The target was an ankyrin repeat-containing protein from Musa, the banana genus, possibly just one domain of it, and the binder was a nanobody.

Target sequence: MELVPELFTPMNRELLEAARSGDTNILGTSIPDVHVTAGGNSMLHIAAKQGHTDFCKRVLDLQPLLLPLKNARGDTPLHIAARAGHHQLVNDLISTATERSAQGDDRVRSLVQMANDVRNTALHEAVQNGHEQVVDALMAKAPGVSAVANNVNGVSPLFMAVECESVPIVRRLLEAGEASCDGPNGQTALHSAVLRNHGQYINYTSM

Starting nanobody, numbered sequentially along the chain: EVQLVESGGGVVQPGGSLRLSCVASRITLGQDIIAWYRQTPGNQRDWLATIVFDVFIFYADSVKGRFTVSRDNAKNTVYLQMNSLRPEDTALYYCRDLRGLYWGQGTLVTVSS

Structure prediction before any mutation:
Amino acid sequence: MELVPELFTPMNRELLEAARSGDTNILGTSIPDVHVTAGGNSMLHIAAKQGHTDFCKRVLDLQPLLLPLKNARGDTPLHIAARAGHHQLVNDLISTATERSAQGDDRVRSLVQMANDVRNTALHEAVQNGHEQVVDALMAKAPGVSAVANNVNGVSPLFMAVECESVPIVRRLLEAGEASCDGPNGQTALHSAVLRNHGQYINYTSM
Amino acid sequence: EVQLVESGGGVVQPGGSLRLSCVASRITLGQDIIAWYRQTPGNQRDWLATIVFDVFIFYADSVKGRFTVSRDNAKNTVYLQMNSLRPEDTALYYCRDLRGLYWGQGTLVTVSS
């Protein structure tokens, strides 16, 4: 008789290797259980890090629960794809939320607003890592994403882009017209632009 | 880090209905993932349903169409509405925060004549 089991099934080597390599051949049957690593990573998390778009689509067809699933750090597969710069996969993950529900807009909003353990959304991750095409994908697919709640340090995506000196990303966020300027300890993106001597940012924001 | 308390279990006749509650403390449920499980003596816990926010709801095939999950964030409560109950639904029912790996204490449901 087994003891009370873990919430998810431990990841096995065959599934882990398939997710790392993008090998869809092992996925020819249903996946009734959710397999996770010690760090809480599902096959979708692992494949998303690698950018295996076809594998991710196949896995989501078999187990849609994986789409909003957080690992031990609070990252969804969308966080991981965004952090890694896989803009096509970001588009596909968002499209999957839309295609499977009459509540597709609400699902997309929820997915892009989900925060990991440092309160970063996928947009924060893309900005922090300088992934311009992921920023574009998120802003095109998700209304109001640039106004998403601040991370644990009170940092908006716009503030983060200014701090990282990512001019193309700052421009994209400002052109959306809804970006939060909030930063840590009551600082704003404008305060950061002044401290970093980026006058072009000041021209976009009013004093 | 979440404390979960299940309630609402009891004895019900076949075909009847029952609503279970899972009340969470120390978290805002709108950002967490809560799942319902059940267990009979000598068996593993069976996954029944998972809710993520208000809009991602997934069910096991065995309960799809009979069980419904909902959430009331103002009360920090997740509900499991169980309809058309059968004797094989007799079990100890648990809720769990999927991220935090915390178990509730469980609430017993008995479906019998």
């Amino acid at each position: 008789m087994e003891l009370v089991p873990e919430l998810f099934t431990p990841m096995n080597r065959e599934l882990l290797e398939a997710a790392r390599s993008g090998d869809t051949n092992i996925l020819g049957t249903s996946i009734p259980d959710v397999h996770v690593t010690a760090g809480g990573n599902s096959m979708l998390h692992i494949a998303a890090k690698q950018g295996h778009t076809d594998f991710c689509k196949r896995v989501l067809d078999l187990q849609p629960l994986l789409l909003p699933l957080k690992n031990a750090r609070g990252d969804t597969p969308l966080h991981i794809a965004a952090r890694a710069g896989h803009h096509q996969l970001v588009n596909d993950l968002i499209s999957t939320a839309t295609e499977r529900s009459a509540q597709g807009d609400d699902r997309v909003r929820s997915l892009v607003q989900m925060a990991n353990d440092v309160r970063n959304t996928a947009l924060h991750e893309a900005v922090q890592n300088g992934h311009e095409q992921v920023v574009d994908a998120l802003m095109a697919k998700a209304p109001g994403v640039s106004a998403v709640a601040n991370n644990v340090n009170g940092v908006s995506p716009l503030f983060m882009a200014v701090e990282c000196e990512s001019v193309p990303i700052v421009r994209r966020l400002l052109e959306a017209g809804e970006a939060s300027c909030d930063g840590p300890n009551g600082q704003t993106a404008l305060h950061s632009a002044v401290l970093r001597n980026h006058g072009q940012y000041i021209n976009y924001t009013s004093m | 880090e979440v404390q979960l308390v299940e309630s609402g279990g009891g004895v019900v006749q076949p075909g009847g209905s029952l609503r279970l509650s899972c009340v969470a403390s120390r978290i805002t449920l709108g950002q967490d993932i809560i799942a319902w499980y059940r267990q009979t003596p000598g068996n593993q816990r069976d996954w029944l349903a998972t809710i993520v926010f208000d809009v991602f709801i997934f069910y096991a095939d065995s309960v799809k169409g009979r069980f419904t999950v909902s959430r009331d964030n103002a009360k920090n409560t997740v509900y499991l509405q169980m309809n058309s109950l059968r004797p094989e639904d007799t079990a100890l029912y648990y809720c769990r925060d999927l991220r935090g790996l915390y178990w509730g204490q469980g609430t017993l449901v008995t479906v019998s004549s």

The site on the target took in Leu7 and Phe8 near the N-terminus, a largely nonpolar stretch from Pro64 to Leu69, and a helix bearing Asp106 and Arg107. The nanobody's CDR3 lay against the first region and its CDR2 against the other two. All structures and binding effects here were computed, and none was tested experimentally. Each design was made from, and compared with, the best one so far, called the parent.

The first design combined F56N and L98P, which were flagged for a large predicted loss of affinity. No reliable binding arrangement emerged. In the parent, binder Phe56 in CDR2 had rested against target Pro68 and Arg107, and Leu98 in CDR3 against target Leu7 and Phe8. Asparagine offers little nonpolar surface and proline constrains the backbone, so either could have been responsible.

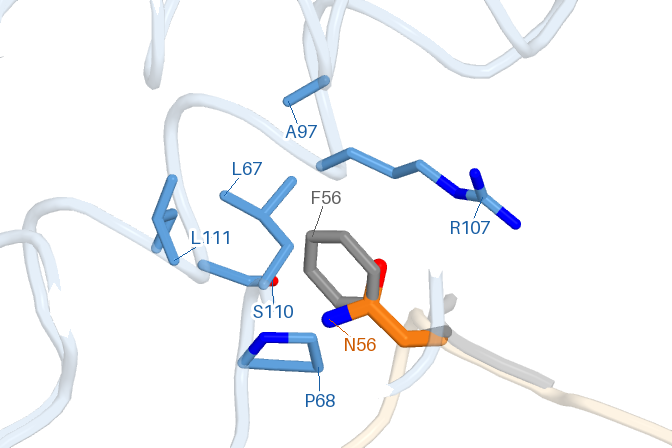
F56N laid onto the parent's pose near target Pro68 and Arg107, with the old side chain gray, the new one orange and target residues blue. These views use one predicted model apiece and draw its polar contacts as dashes; a bond that most other predictions lack is treated as absent in the text.

With V55E and R96L, the parent was expected to remain the better binder. The model could not place this design with confidence. Binder Val55 had touched target Asp106 and Arg107, with a backbone hydrogen bond to the latter, while Arg96 had lain against target Leu7. A glutamate might have been repelled by Asp106, although the two substitutions were not separated.

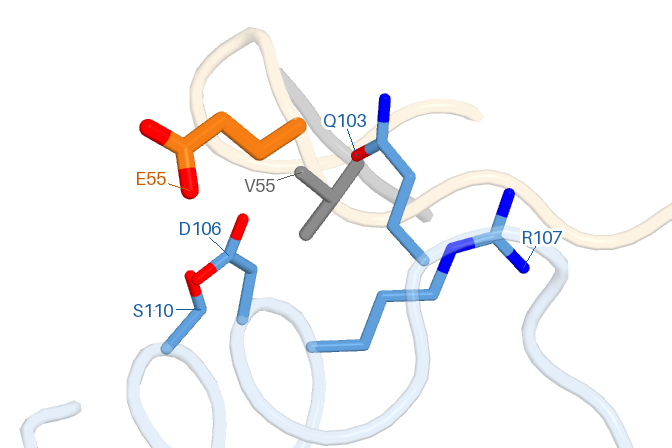
V55E beside target Gln103, Asp106, Arg107 and Ser110.

Once I33V, V55T and F58L were in the sequence, predicted affinity was much lower. The binding mode became uncertain. Binder Ile33 in CDR1 had met target Leu69 and Lys70, and Phe58 in CDR2 had covered target Pro64 and Leu65. Both became smaller while Val55 turned polar, so nonpolar contact may have thinned in several places.

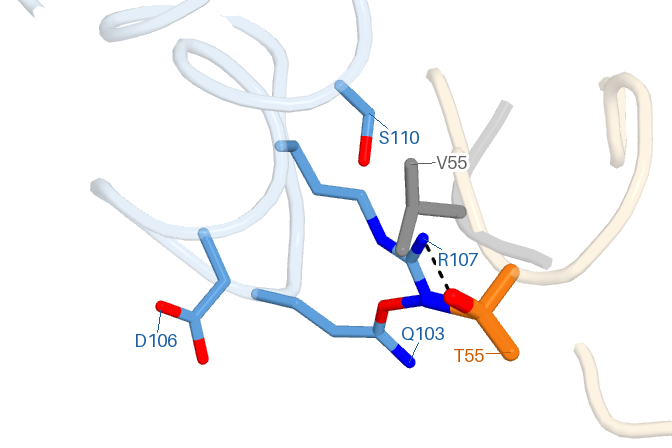
V55T with target Asp106, Arg107 and Ser110.

The combination of L29I, I33V and D54E signaled a gain in computed affinity, and this design became the parent. Binder Val33 kept target Leu69 but let go of Lys70, and binder Tyr102 picked up target Met1. Positions 29 and 54 had no consistent target contact before or after. The contacts did not clearly explain the gain, but I33V was evidently tolerable in this company.

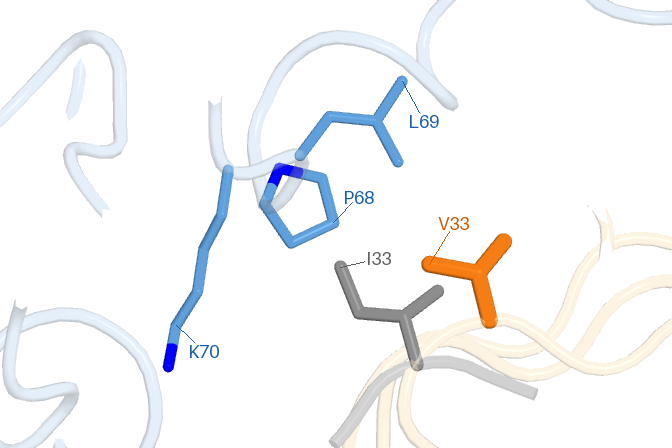
I33V next to target Pro68, Leu69 and Lys70.

A design carrying V52F and F53Y was predicted to be outperformed by the parent. In CDR2, Phe52 added target Leu65 to the valine's contacts with Pro68 and Leu69, and Tyr53 reached target Lys70 as well as Met114. The nanobody shifted, however. Binder Phe58 gained target Pro68 and binder Arg96 formed a salt bridge with target Glu6, but the Val55 hydrogen bond and the Tyr102 contact disappeared. The extra bulk may have displaced more useful interactions than it created.

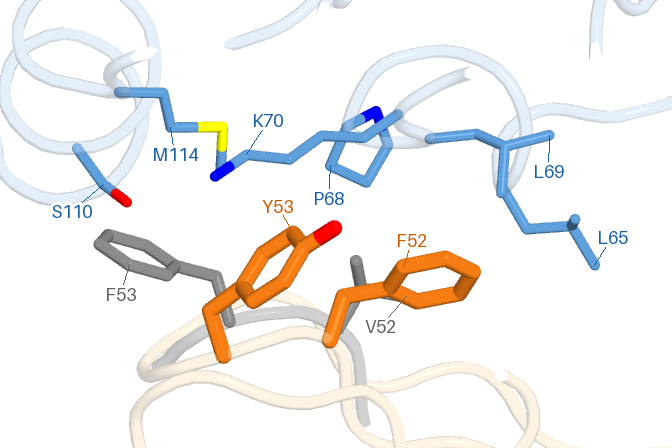
V52F and F53Y among target Leu65, Pro68, Leu69, Lys70 and Met114.

After V52M and F58I, modeled affinity fell sharply. No dependable complex was obtained. Binder Val52 and Phe58 had shared the target's nonpolar stretch from Pro64 to Leu69. Both replacements were hydrophobic too, suggesting that this surface was sensitive to shape.

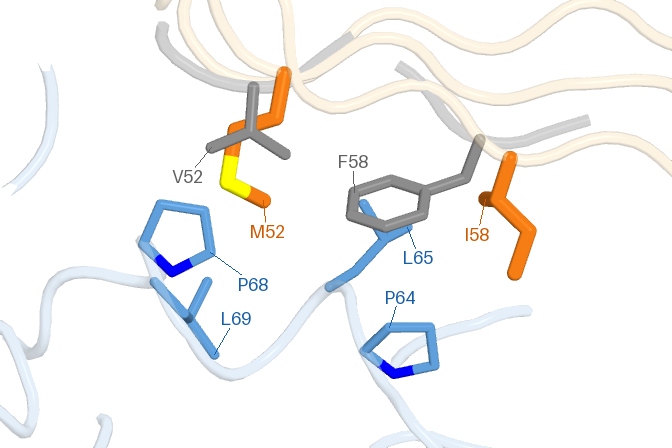
V52M and F58I with target Pro64, Leu65, Pro68 and Leu69.

D32Y with L98F registered as roughly neutral for predicted affinity, and the parent stayed. Binder position 32 remained without a steady partner. Phe98 retained target Leu7 and Phe8 and extended to Val34, Leu65 and Leu69, while binder Phe58 gained target Pro68. However, binder Tyr102 and Trp103 lost target Met1 and Val4, respectively, so gains and losses may have canceled.

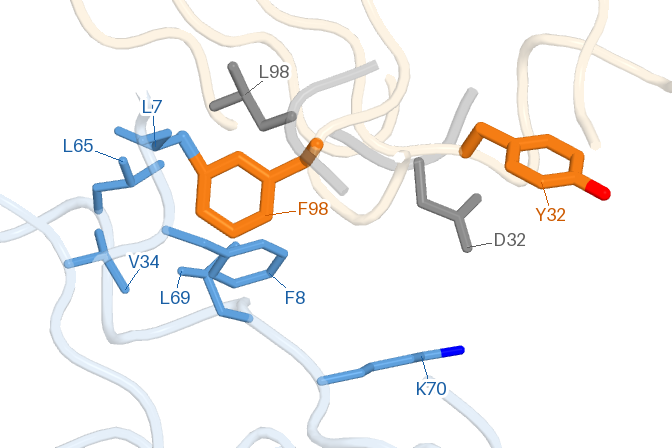
L98F and D32Y, shown with target Leu7, Phe8, Val34, Leu65 and Leu69.

Against a design with F56I and Y102F, the parent was computed to be by far the better binder. The new complex could not be modeled reliably. Binder Phe56 had fitted against target Pro68, Arg107 and Leu111, where a flat ring can lie along both proline and arginine. Isoleucine lacks that face, though Tyr102, the partner of target Met1, also lost its hydroxyl.

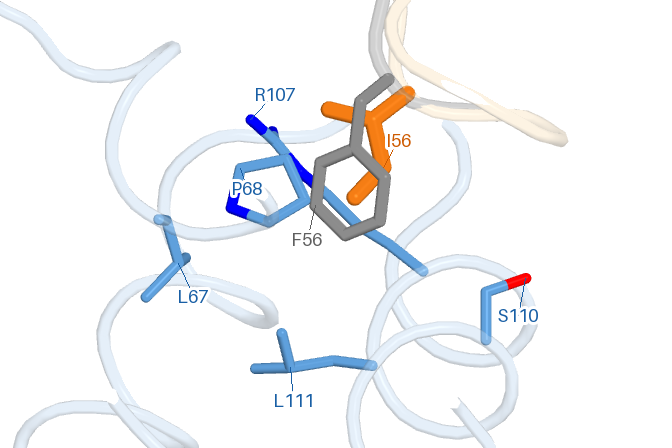
F56I near target Pro68, Arg107 and Leu111.

With F56V and F58Y in place, affinity was predicted to be far lower. The nanobody's placement was again uncertain. Valine removed the ring that had met target Pro68 and Arg107, and tyrosine added a hydroxyl to the ring covering target Pro64 and Leu65. Burying a hydroxyl without a partner is costly, so both substitutions were plausible culprits.

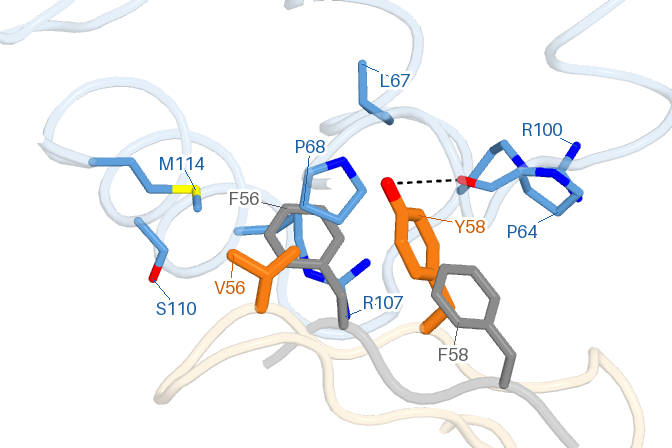
F56V and F58Y with target Pro64, Leu67, Pro68 and Arg107.

V52L together with F56Y pointed to a large drop in modeled affinity. No trustworthy structure resulted. Each substitution enlarged a binder side chain that had touched target Pro68, which may have crowded that spot. Keeping an aromatic ring at position 56 was not sufficient in this pair.

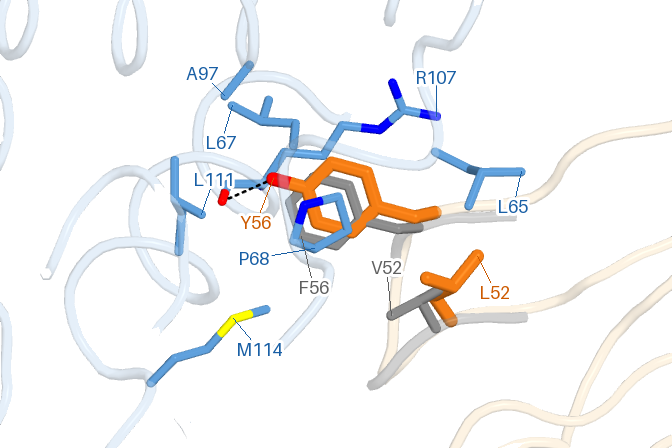
F56Y and V52L around target Leu65, Pro68, Arg107 and Leu111.

The design with F53T and R99Q was expected to outperform the parent, and replaced it. Binder Phe53 had leaned on target Met114, whereas threonine only grazed Ser110 and Met114. In CDR3, Arg99 had touched target Phe8, and glutamine had no lasting contact. These reduced contacts did not explain the improvement, but suggested that neither large side chain was essential.

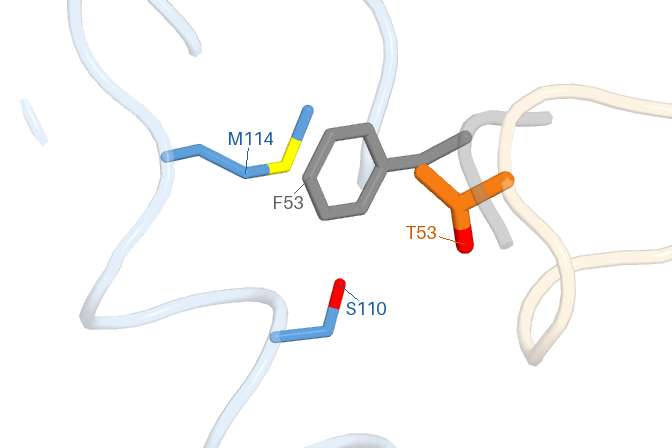
F53T beside target Ser110 and Met114.

Once F58M and L98I were introduced, computed affinity was much lower. The model settled on no convincing arrangement. Binder Phe58 had spanned target Pro64, Leu65 and Pro68, and flexible methionine may have been a poor stand-in for its rigid ring. Isoleucine, branching closer to the backbone than Leu98, could also have fitted less well against target Leu7 and Phe8.

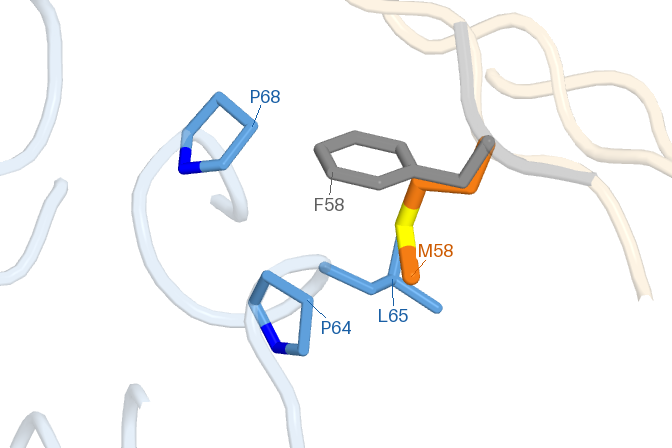
F58M laid onto the parent's pose, with target Pro64, Leu65 and Pro68.

D32R and L101N were marked as a predicted affinity gain, and this design became the parent. Binder Arg32, like the aspartate before it, made no steady contact, but Asn101 in CDR3 touched target Leu7 where the leucine had had no stable partner. The nanobody shifted, bringing its Val33 and Gln99 against target Phe8 and giving its Ile57 a backbone hydrogen bond to target Arg107. The benefit may have come from this reseating, which could not be assigned to either substitution alone.

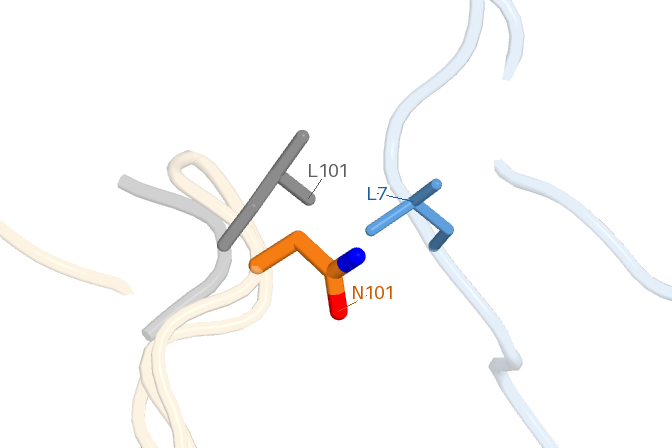
L101N near target Leu7, with the earlier binder laid onto the new pose.

With F56L and I57Y, the parent was predicted to bind far better than the new design. The latter had no well-defined binding mode. Binder Phe56 had nestled against target Leu67, Pro68 and Arg107, right beside the Ile57 hydrogen bond. Losing the ring, or adding bulk next to it, may have unsettled this segment of CDR2.

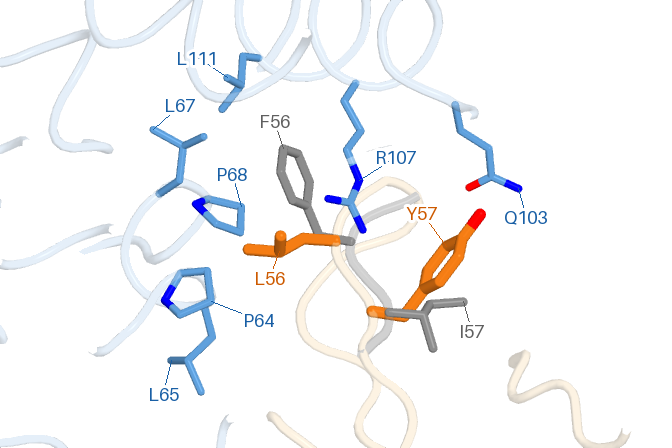
F56L and I57Y laid onto the parent's pose, near target Leu67, Pro68 and Arg107.

After V55L, F56L and R96P, expected affinity was far lower. Its complex could not be predicted with confidence. Binder Val55 and Phe56 had both held target Arg107, and binder Arg96 had hydrogen-bonded to the backbone of target Glu6. Proline cannot donate such a bond, so both ends of the interface were probably disturbed.

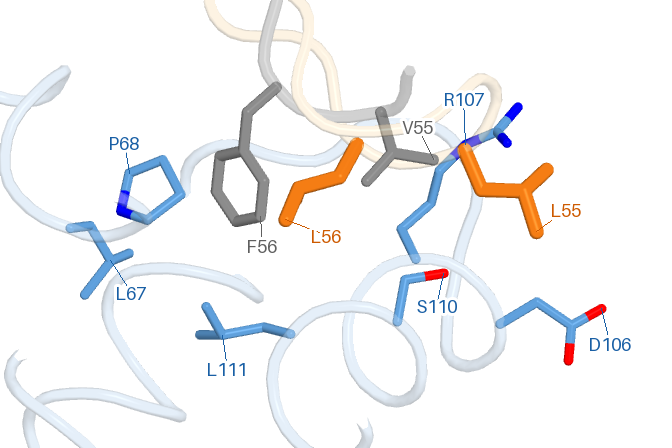
F56L and V55L with target Leu67, Pro68, Asp106 and Arg107.

T50I with V55L was flagged for a loss of predicted affinity. In CDR2, Ile50 reached target Leu7, whereas the threonine had lacked a steady contact in the parent. Leu55 preserved the valine's interactions with target Arg107 and added Asp106. Yet binder Ile57 lost its hydrogen bond to Arg107, which may have outweighed the added packing.

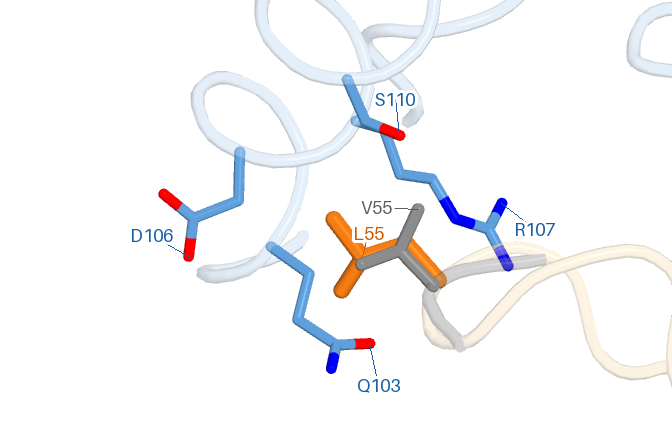
V55L beside target Gln103, Asp106, Arg107 and Ser110.

Compared with a design bearing V52I and F58I, the parent was modeled as much the stronger binder. Binder Ile52 touched target Leu65 as well as Pro68, but Ile58 kept only Leu65, giving up the ring's contact with target Pro64. The Ile57 hydrogen bond also vanished. Poorer coverage of the nonpolar patch and a looser hold on target Arg107 were likely contributors.

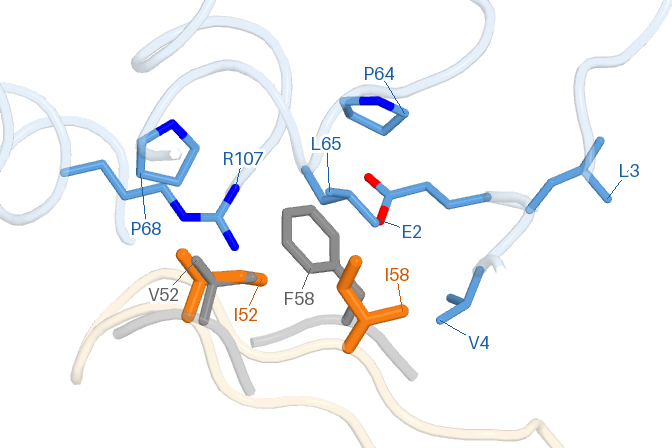
F58I and V52I with target Pro64, Leu65, Pro68 and Arg107.

Once T50M and Y59N were present, predicted affinity was lower. Binder Met50 made new contacts with target Pro5 and Leu65, while position 59 had no regular partner in either form. Again the Ile57 hydrogen bond to target Arg107 was lost, hinting that a larger residue at position 50 nudged CDR2 out of place.

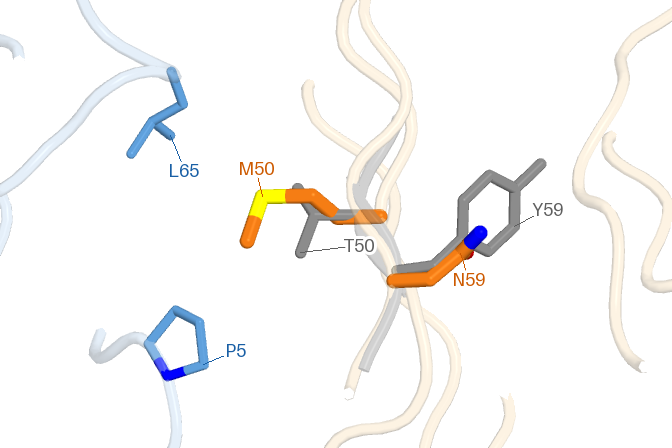
T50M and Y59N, shown with target Pro5 and Leu65.

The best design overall was the one that introduced D32R and L101N, having inherited L29I, I33V, D54E, F53T and R99Q. It had a confidently modeled interface and was predicted to bind far better than the starting nanobody.

Its sequence: EVQLVESGGGVVQPGGSLRLSCVASRITIGQRVIAWYRQTPGNQRDWLATIVTEVFIFYADSVKGRFTVSRDNAKNTVYLQMNSLRPEDTALYYCRDLQGNYWGQGTLVTVSS

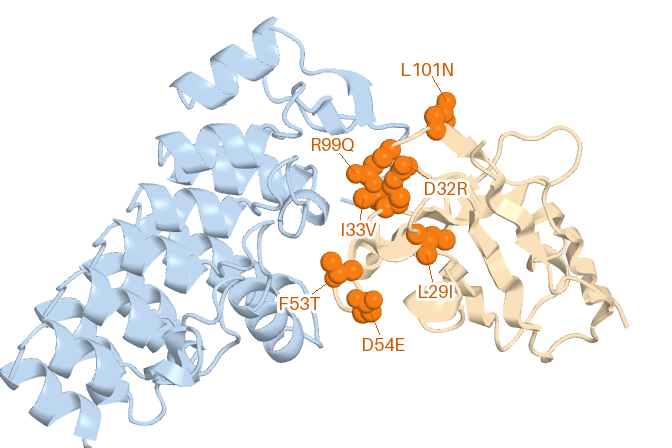
The whole final complex, with the target pale blue, the binder pale orange and side chains that differ from the start as orange spheres.

The predictions favored a CDR2 closely fitted to the target's nonpolar patch and to its Arg107. On the binder, that meant phenylalanine at position 56 against target Leu67, Pro68 and Arg107, and another at 58 over target Pro64 and Leu65. Every design replacing either ring fared far worse in the models, although always with other substitutions present. Compact valines were preferred at 52 and 55, with the backbone at 55 and 57 hydrogen-bonded to target Arg107.

At the target's N-terminus, the predictions favored binder Arg96 bonding to the backbone of target Glu6, and binder Leu98 meeting target Phe8 through both packing and a backbone hydrogen bond. Phenylalanine was tolerated at 98, whereas designs with proline or isoleucine there did poorly. The binder's Val33, Gln99 and Asn101 completed the contact with target Leu7 and Phe8, and a small polar residue sufficed at 53. The models argued against enlarging binder positions 50, 52 or 55, and against extra packing that came at the cost of a backbone hydrogen bond to target Arg107.